# Fitting a nanobody to a Pedobacter acetyltransferase domain

How do you bury a greasy surface without stranding the charges around it? That is the problem posed by this N-acetyltransferase domain-containing protein from Pedobacter. Its site mixes tryptophans, tyrosines and leucines with aspartates, lysines and arginines, and polar groups that lose their water generally need a new partner.

Target sequence: MKIIQSSTINPVQKKAIHDLWNQEYPAKLKHGELNDLDDYLSGLADVEYHLLTSPSEEVVGWALRFTRNNQPWFAVVIDSNLHGQGHGRRLLDEMKKHTAELNGWVIDHNKDLKENGEYYRSPLGFYLKNEFIILPETRLELEKMSAVAIRWVNKK

Starting nanobody: QVQLVESGGGSVQAGGSLRLSCAASGSIYNLNIMAWFRQAPGKGREGVAVIDNNKRYGDAVKGRFTISQDNAKNTLYLQMNSLKPEDTAMYYCAAGYATAMLPYYFDPSDYQYWGQGTQVTVSS

Computed backbone of the complex, before any changes:
């Protein structure tokens, strides 16, 4: 598996990001149309894509790093069939290379269903193992999502 | 813990202008997506404008409305020019946190904090 880094994506890569988002996140969070993803991506500043590709060049995971309100934010999605193989850590390490911090939101429960009827498993344990901390007073509480903020700080 | 208070609504004739304000207070640290929504009688909440690193507008208001913010005063603005009777609605300020899991555009269910609204009425 290779990781491709780019500040831009082509239409094939964009569709793969859209499909993985809808496949792997809770069904409540899905994008309806590809144009909805375009609208979201067009609002991002300093965006950096990291695409995990199979030997056949299929995108099977992705990471985004971007800036909002002068803070670096991120997300990671990997095909659930590939979990537990170190790919998530590789994507995190690529994002950490030129930033002093990373901020993200983690669903910290296992009660949400994916489109395929399986439960979305919280990645909280994975981020804690990768030197992120929980910000327990900073929570998203929406009908479609309950999540806690996490943060990594470069200790150099 | 976040409070949003709108002001500046009122009645105006078609072709007129209004400027809405939304004052944010409370635990506003990392509050970094702000928006205006509107709701006409018998309809759902419709996205009007969103500000993050970019400014975004609903098709019905593009070219007529301008979203802006003053971070020193923690205040969001909506300048509404060339008003039409179709712009008559209750206007709401909304705010949320940065997240990669929510697209944060014109979906009201993506916003955690809401003001009480200010009424705009445009007569022909």
């Amino acid at each position: 598996m290779k990781i491709i880094q780019s500040s831009t994506i082509n239409p094939v890569q964009k569709k793969a990001i859209h499909d993985l988002w809808n496949q792997e996140y809770p069904a409540k969070l899905k994008h309806g149309e590809l144009n909805d993803l375009d609208d979201y991506l067009s609002g991002l500043a300093d965006v950096e894509y990291h695409l995990l590709t199979s030997p056949s060049e299929e995108v099977v995971g992705w990471a985004l790093r971007f800036t909002r309100n002068n803070q670096p934010w991120f997300a990671v999605v990997i095909d659930s069939n590939l979990h537990g193989q170190g790919h998530g850590r590789r994507l995190l390490d690529e994002m950490k290379k030129h930033t002093a911090e990373l901020n993200g939101w983690v669903i910290d429960h296992n009660k949400d269903l994916k489109e395929n009827g399986e439960y979305y498993r919280s990645p909280l344990g994975f981020y804690l193992k990768n030197e992120f901390i929980i910000l327990p007073e900073t929570r998203l509480e929406l009908e479609k999502m309950s999540a806690v903020a996490i943060r990594w700080v470069n200790k150099k | 813990q976040v409070q949003l208070v709108e002001s500046g609504g009122g009645s105006v004739q078609a072709g007129g202008s209004l400027r809405l304000s939304c004052a944010a207070s409370g635990s506003i640290y990392n509050l970094n997506i702000m928006a205006w929504f509107r709701q006409a009688p018998g309809k759902g909440r419709e996205g009007v404008a969103v500000i993050d690193n970019n400014k975004r507008y609903g098709d019905a208001v593009k070219g007529r409305f301008t979203i802006s913010q003053d971070n020193a005063k923690n205040t969001l603005y909506l300048q509404m020019n060339s008003l039409k009777p179709e712009d008559t609605a209750m206007y709401y300020c909304a705010a949320g946190y940065a997240t990669a899991m929510l697209p944060y555009y014109f979906d009201p269910s993506d916003y955690q904090y809401w003001g009480q609204g200010t009424q705009v009425t445009v007569s022909s």

All structures and binding outcomes here are computed predictions, not measurements. Numbering runs sequentially along each chain rather than following an antibody scheme. Each candidate mutates the working design, the best binder so far.

## 1. D52Q+L102F+S109Q

The binder's Asp52, in CDR2, forms a salt bridge with target Arg68. In CDR3, Leu102 rests against target Leu142, Lys144 and Met145, and Ser109 hydrogen-bonds to that lysine.

The D52Q+L102F+S109Q change is predicted to hurt binding badly and is dropped. No reliable complex emerges. Lost charge or added bulk could be responsible, but the mutations cannot be separated.

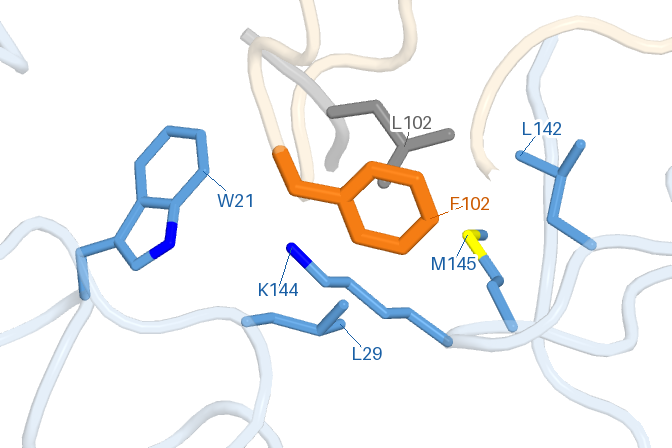
L102F near target Leu142, Lys144 and Met145, with the old side chain gray, the new one orange and target residues blue. Throughout, dashed lines are the polar contacts of just the one model drawn; a bond that most other predictions lack is treated as absent in the text.

## 2. N30D+T99I+D107E

The binder's Asn30, in CDR1, grazes target Gln71. In CDR3, Thr99 sits against target Trp105 and Asp107 pairs with target Lys144.

My guess from the modelling is that N30D+T99I+D107E greatly weakens binding, so the starting design stays. The binder finds no convincing placement, leaving no contacts to explain why.

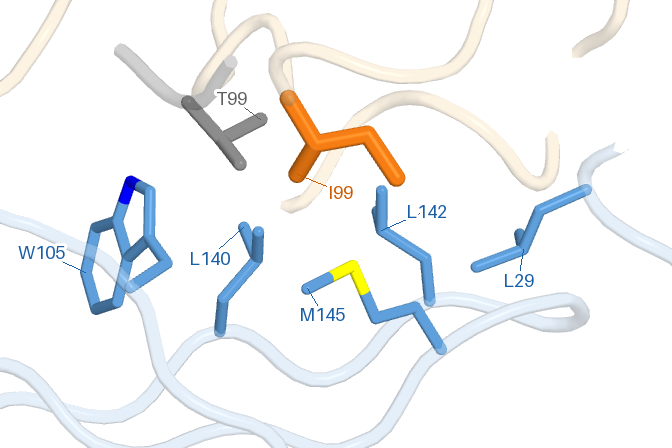
T99I near target Trp105, Leu140 and Met145.

## 3. Y104R

The binder's Tyr104, in CDR3, has no consistent contact with the target.

The computed verdict on Y104R is beneficial, and it joins the working design. Arg104 lies against target Asp36 and forms a salt bridge with it. The binder's Asn53 also gains a hydrogen bond to the backbone of target Gly43, and its Tyr105 meets target Asp39. Either the charge pair or this wider settling could explain the gain.

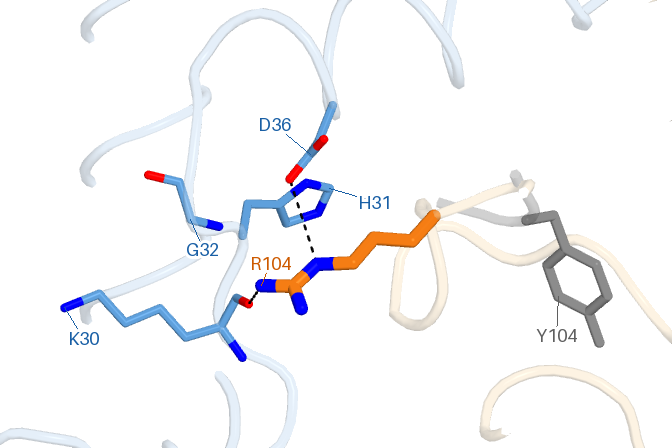
Y104R near target Lys30, His31 and Asp36, with the old binder laid onto the new pose.

## 4. D110N

The binder's Asp110, in CDR3, forms a salt bridge with target Lys144.

For D110N, the prediction is that binding improves, and the mutation is kept. Asn110 reaches the same lysine through a hydrogen bond. Since the binder's Asp107 also pairs with Lys144, a neutral amide may preserve the contact without crowding negative charges together.

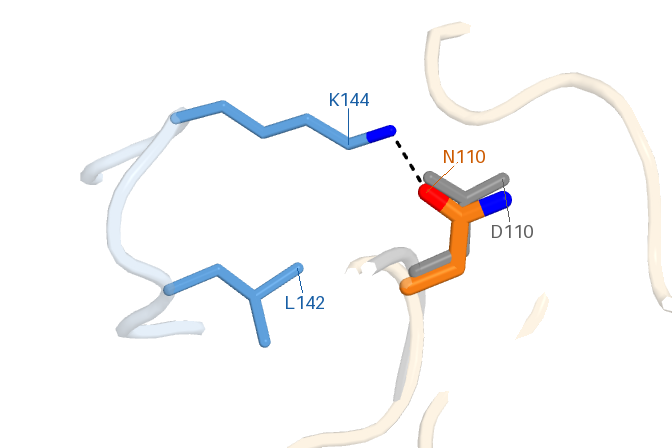
D110N beside target Leu142 and Lys144.

## 5. R104Y

This reversion removes the binder's Arg104, which pairs with target Asp36 and hydrogen-bonds to the backbone of target Lys30, but lies near the similarly charged target Lys144.

Relative to the working design, R104Y makes the predicted interaction neither clearly stronger nor weaker, so arginine stays. Tyr104 now leans on Asp36, and the binder's Pro103 gains contact with target Tyr40. With Asn110 present, the salt bridge seems dispensable, perhaps because nearby repulsion offsets it.

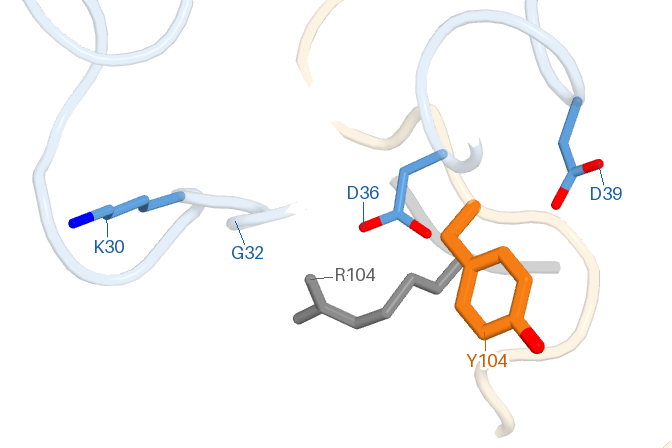
R104Y near target Lys30, Asp36 and Asp39.

## 6. N110Y

The binder's Asn110 hydrogen-bonds to target Lys144.

Bearing N110Y, the binder is expected to bind much less strongly, and the mutation is discarded. Tyr110 only brushes target Lys28, Leu29, Leu142 and Lys144. The binder's Ser109 loses its own bond to Lys144, and its Leu102 leaves target Leu140. Despite new contacts in CDR1 and CDR2, the ring probably disrupts a polar cluster suited to short side chains.

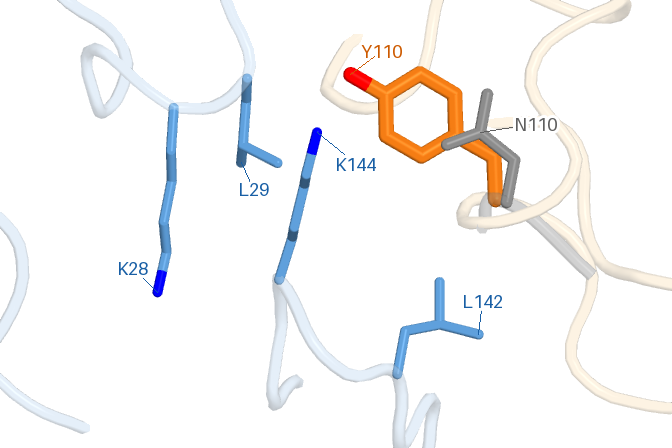
N110Y near target Lys28, Leu29, Leu142 and Lys144.

## 7. N30H+D52Y+T99R

The binder's Asn30 skims target Asn69, its Asp52 now only grazes target Gly43 and Arg68, and its Thr99 rests on target Trp105.

The N30H+D52Y+T99R change is predicted to hurt binding severely and is not kept. There is no dependable model of the complex. Arginine could be costly in the hydrophobic surroundings of position 99, though either companion mutation might be responsible.

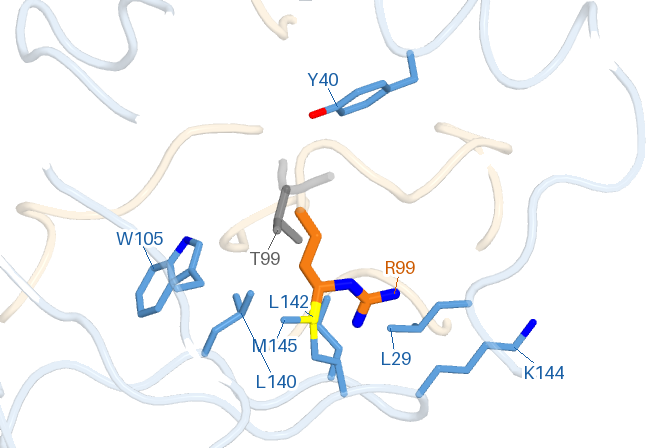
T99R near target Trp105, Leu140, Leu142 and Met145.

## 8. T99V

The binder's Thr99, against target Trp105, swaps its hydroxyl for a methyl.

My guess from the prediction is that T99V leaves binding about unchanged, and threonine stays. Val99 touches both Trp105 and target Leu140, while the binder's Leu102 loses target Leu142. These similarly shaped residues appear interchangeable, suggesting the hydroxyl matters little.

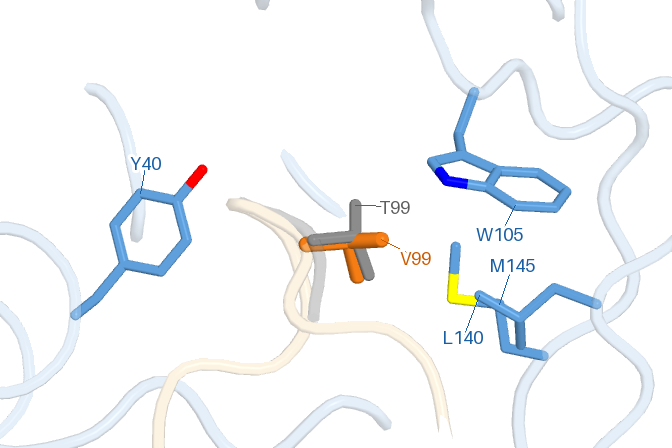
T99V beside target Trp105 and Leu140.

## 9. N53T

The binder's Asn53, in CDR2, now makes only glancing contact with target Gly43, Leu44, Ala45 and Thr67.

The modelled verdict on N53T is favorable, and it is carried forward. Thr53 nestles against Gly43 and hydrogen-bonds to its backbone, while the binder's Arg104 gains contact with target Lys30. Glycine leaves the backbone accessible, which probably suits a short, branched side chain carrying a hydroxyl.

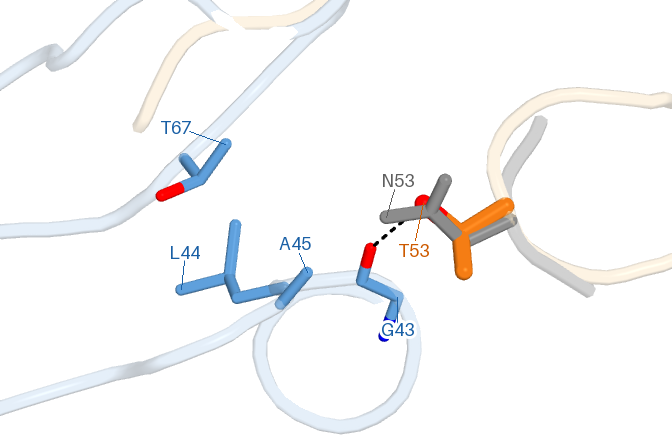
N53T beside target Gly43, Leu44, Ala45 and Thr67.

## 10. D52E+A98S+A100V

The binder's Asp52 sits loosely by target Gly43 and Arg68. In CDR3, the backbone of Ala98 hydrogen-bonds to Arg68. Ala100 touches target Tyr40, and its backbone bonds to that residue and target Trp21.

With D52E+A98S+A100V, predicted binding improves, and all three enter the working design. Glu52 forms a salt bridge with Arg68, and Ser98 adds a side-chain hydrogen bond to it. Val100 keeps the backbone bonds while fitting among target Trp21, Tyr25, Tyr40 and Trp62. The binder's Asn54 loses its bond to the backbone of target Ser42.

Glutamate's longer reach, serine's hydroxyl and valine's fuller fit in an aromatic pocket are all plausible contributors, but none is tested alone.

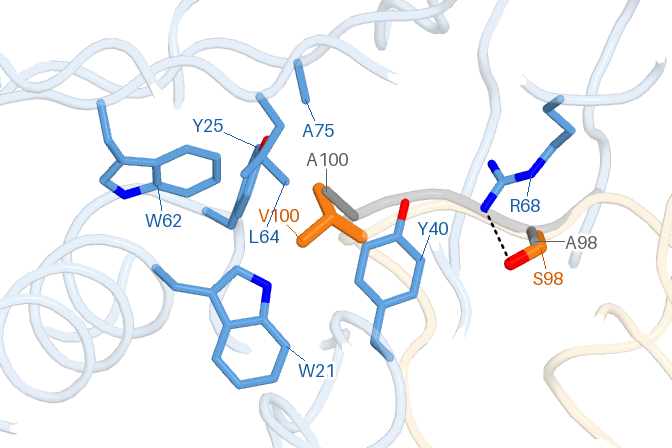
A100V and A98S near target Trp21, Tyr25, Tyr40, Trp62 and Arg68.

## 11. L31D+S98Y+L102M

The binder's Leu31, in CDR1, grazes target Asn69. Its Ser98 bonds to target Arg68 through both backbone and side chain, and its Leu102 lies against target Leu140, Leu142 and Met145.

Against the working design, L31D+S98Y+L102M makes the computed interaction far weaker and is set aside. Asp31 finds no lasting partner. Tyr98 meets target Tyr40 but keeps only the backbone bond to Arg68, and Met102 trades Leu140 for target Leu29 and Lys144. The binder's Tyr29, Asn32 and Arg56 also lose contacts, so the damage may be spread across the loops.

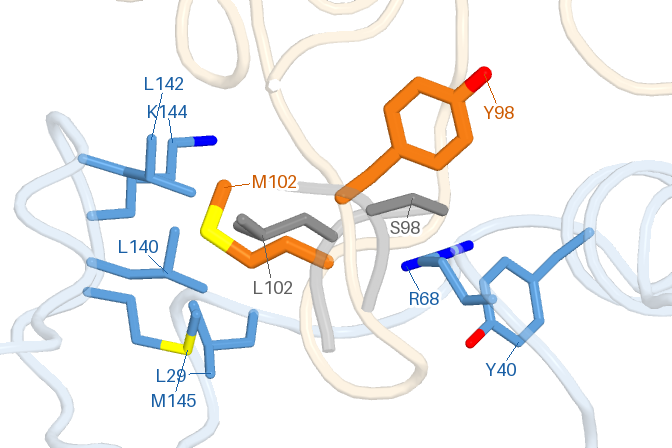
L102M and S98Y near target Tyr40, Arg68, Leu142 and Met145.

## 12. V100P

The binder's Val100 fills the aromatic pocket, its backbone bonded to target Trp21 and Tyr40.

With V100P, the binder is predicted to bind less strongly, so valine stays. Pro100 touches target Tyr40, Phe66 and Ala75 but loses both hydrogen bonds. Alanine and valine each made those bonds, which suggests that proline's constrained ring moves the backbone out of position.

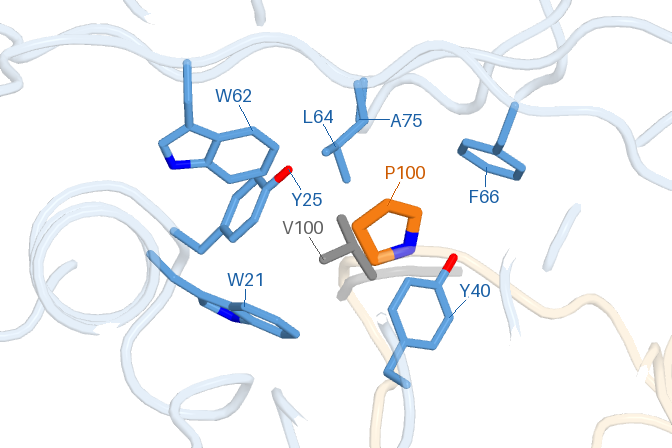
V100P among target Trp21, Tyr40, Phe66 and Ala75.

## 13. N30Y

The binder's Asn30 lightly touches target Asn69, Gln71 and Thr138.

The N30Y change is predicted to be roughly neutral for binding and is not adopted. Tyr30 spreads over target Trp73, Leu135 and Thr138 and hydrogen-bonds to target Arg151. The contacts alone do not explain why so much new surface brings no gain.

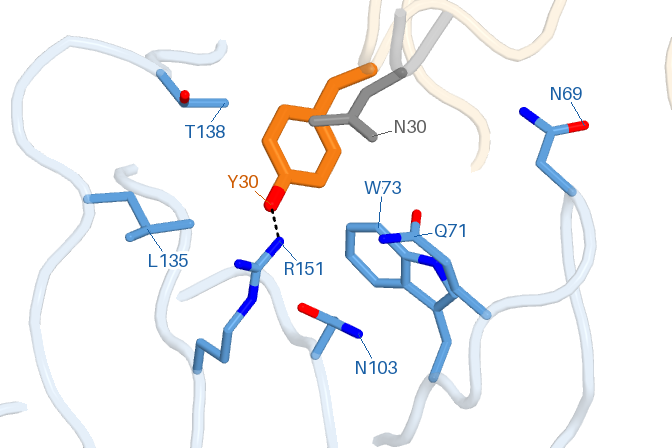
N30Y near target Trp73, Leu135, Thr138 and Arg151.

## 14. L31Y+M101W+N110M

The binder's Leu31 skims target Asn69, and its Asn110 bonds to target Lys144. Its Met101, in CDR3, sits among target Tyr25, Trp105, Ile107 and Met145.

My reading of the prediction is that L31Y+M101W+N110M sharply weakens binding, so the working design stands. Tyr31 remains marginal, and Met110 gives up the lysine bond. Trp101 adds target Leu29 and Val106, but the binder's Val100 loses target Trp62, and its Arg56 loses a salt bridge to target Asp39. Crowding at 101 and lost polarity at 110 are both possible causes.

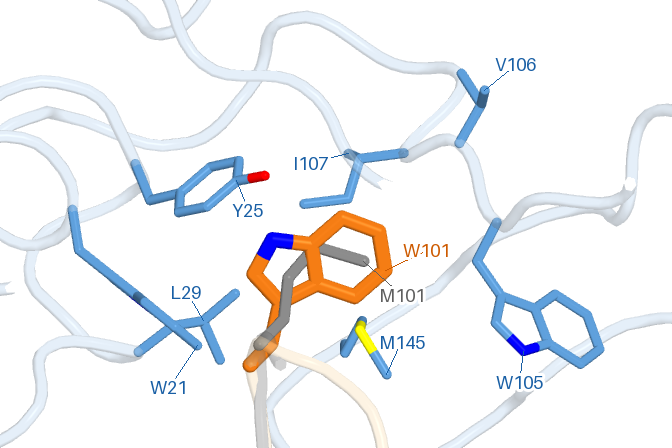
M101W among target Tyr25, Trp105, Ile107 and Met145.

## 15. R104G

The binder's Arg104 hydrogen-bonds to the backbone of target Leu29, Lys30 and His31. It also touches target Asp36 and remains near the positive charge of target Lys144.

The computed verdict on R104G is inconsequential, and arginine is retained. Gly104 scarcely reaches Asp36. The binder's Pro103 gains target Leu37 and Tyr40, while its Thr53 lets go of target Gly43. As with the tyrosine reversion, repacking and relief from repulsion may balance the lost bonds.

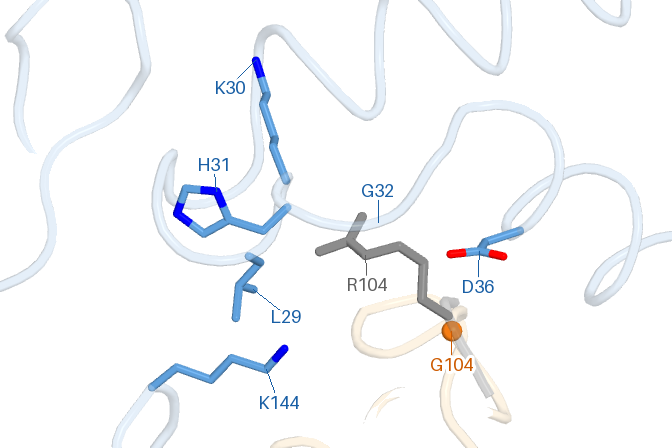
R104G near target Leu29, Lys30, His31 and Asp36.

## 16. L102P

The binder's Leu102 covers target Leu140, Leu142 and Met145.

For L102P, modelled binding worsens greatly, and leucine stays. Pro102 abandons that patch for target His31, while the binder's Thr53 and Arg56 lose contacts with target Gly43 and Asp39. Proline probably both removes a hydrophobic anchor and reshapes CDR3, with effects reaching CDR2.

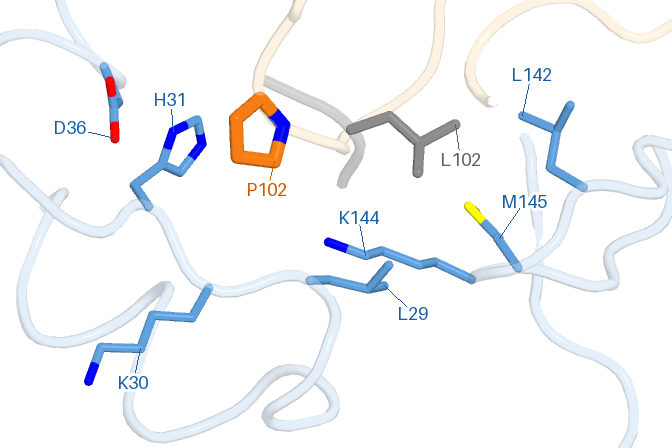
L102P near target His31, Leu142 and Met145.

## The resulting design

The best design overall is candidate 10, carrying D52E+N53T+A98S+A100V+Y104R+D110N. It is predicted to bind far better than the start, with a confidently modelled interface.

Final sequence: QVQLVESGGGSVQAGGSLRLSCAASGSIYNLNIMAWFRQAPGKGREGVAVIETNKRYGDAVKGRFTISQDNAKNTLYLQMNSLKPEDTAMYYCAAGYSTVMLPRYFDPSNYQYWGQGTQVTVSS

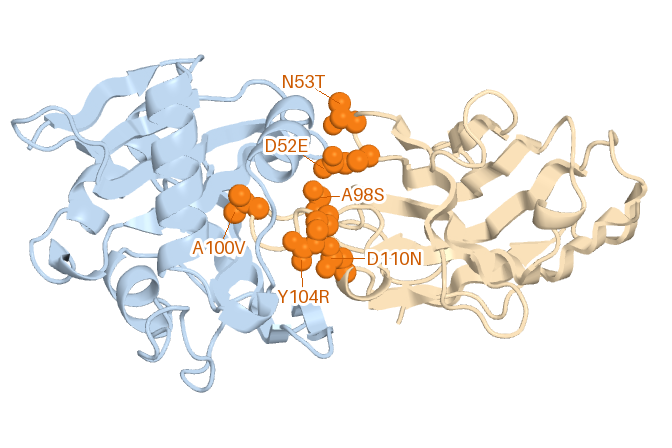
The final complex, with the target pale blue, the binder pale orange and side chains that differ from the start as orange spheres.

## What this target wants

The predictions favor a hydrophobic CDR3 core. The binder's Val100 fills the target's aromatic pocket with its backbone bonds intact, Tyr97 and Met101 cover target Trp105, and Leu102 lies on target Leu140, Leu142 and Met145. Threonine or valine suits position 99.

Around that core, they favor well-placed polar groups. The binder's Glu52 and Ser98 meet target Arg68, Thr53 meets target Gly43, and Arg56 pairs with target Asp39. Its Asp107, Ser109 and neutral Asn110 surround target Lys144.

Binder positions 30 and 104 look tolerant, despite arginine's early benefit at 104. The clearest things to avoid are proline at 100 or 102 and tyrosine at 110. Extra bulk at 98, 101 or 102 is also suspect, though it appears only alongside other mutations.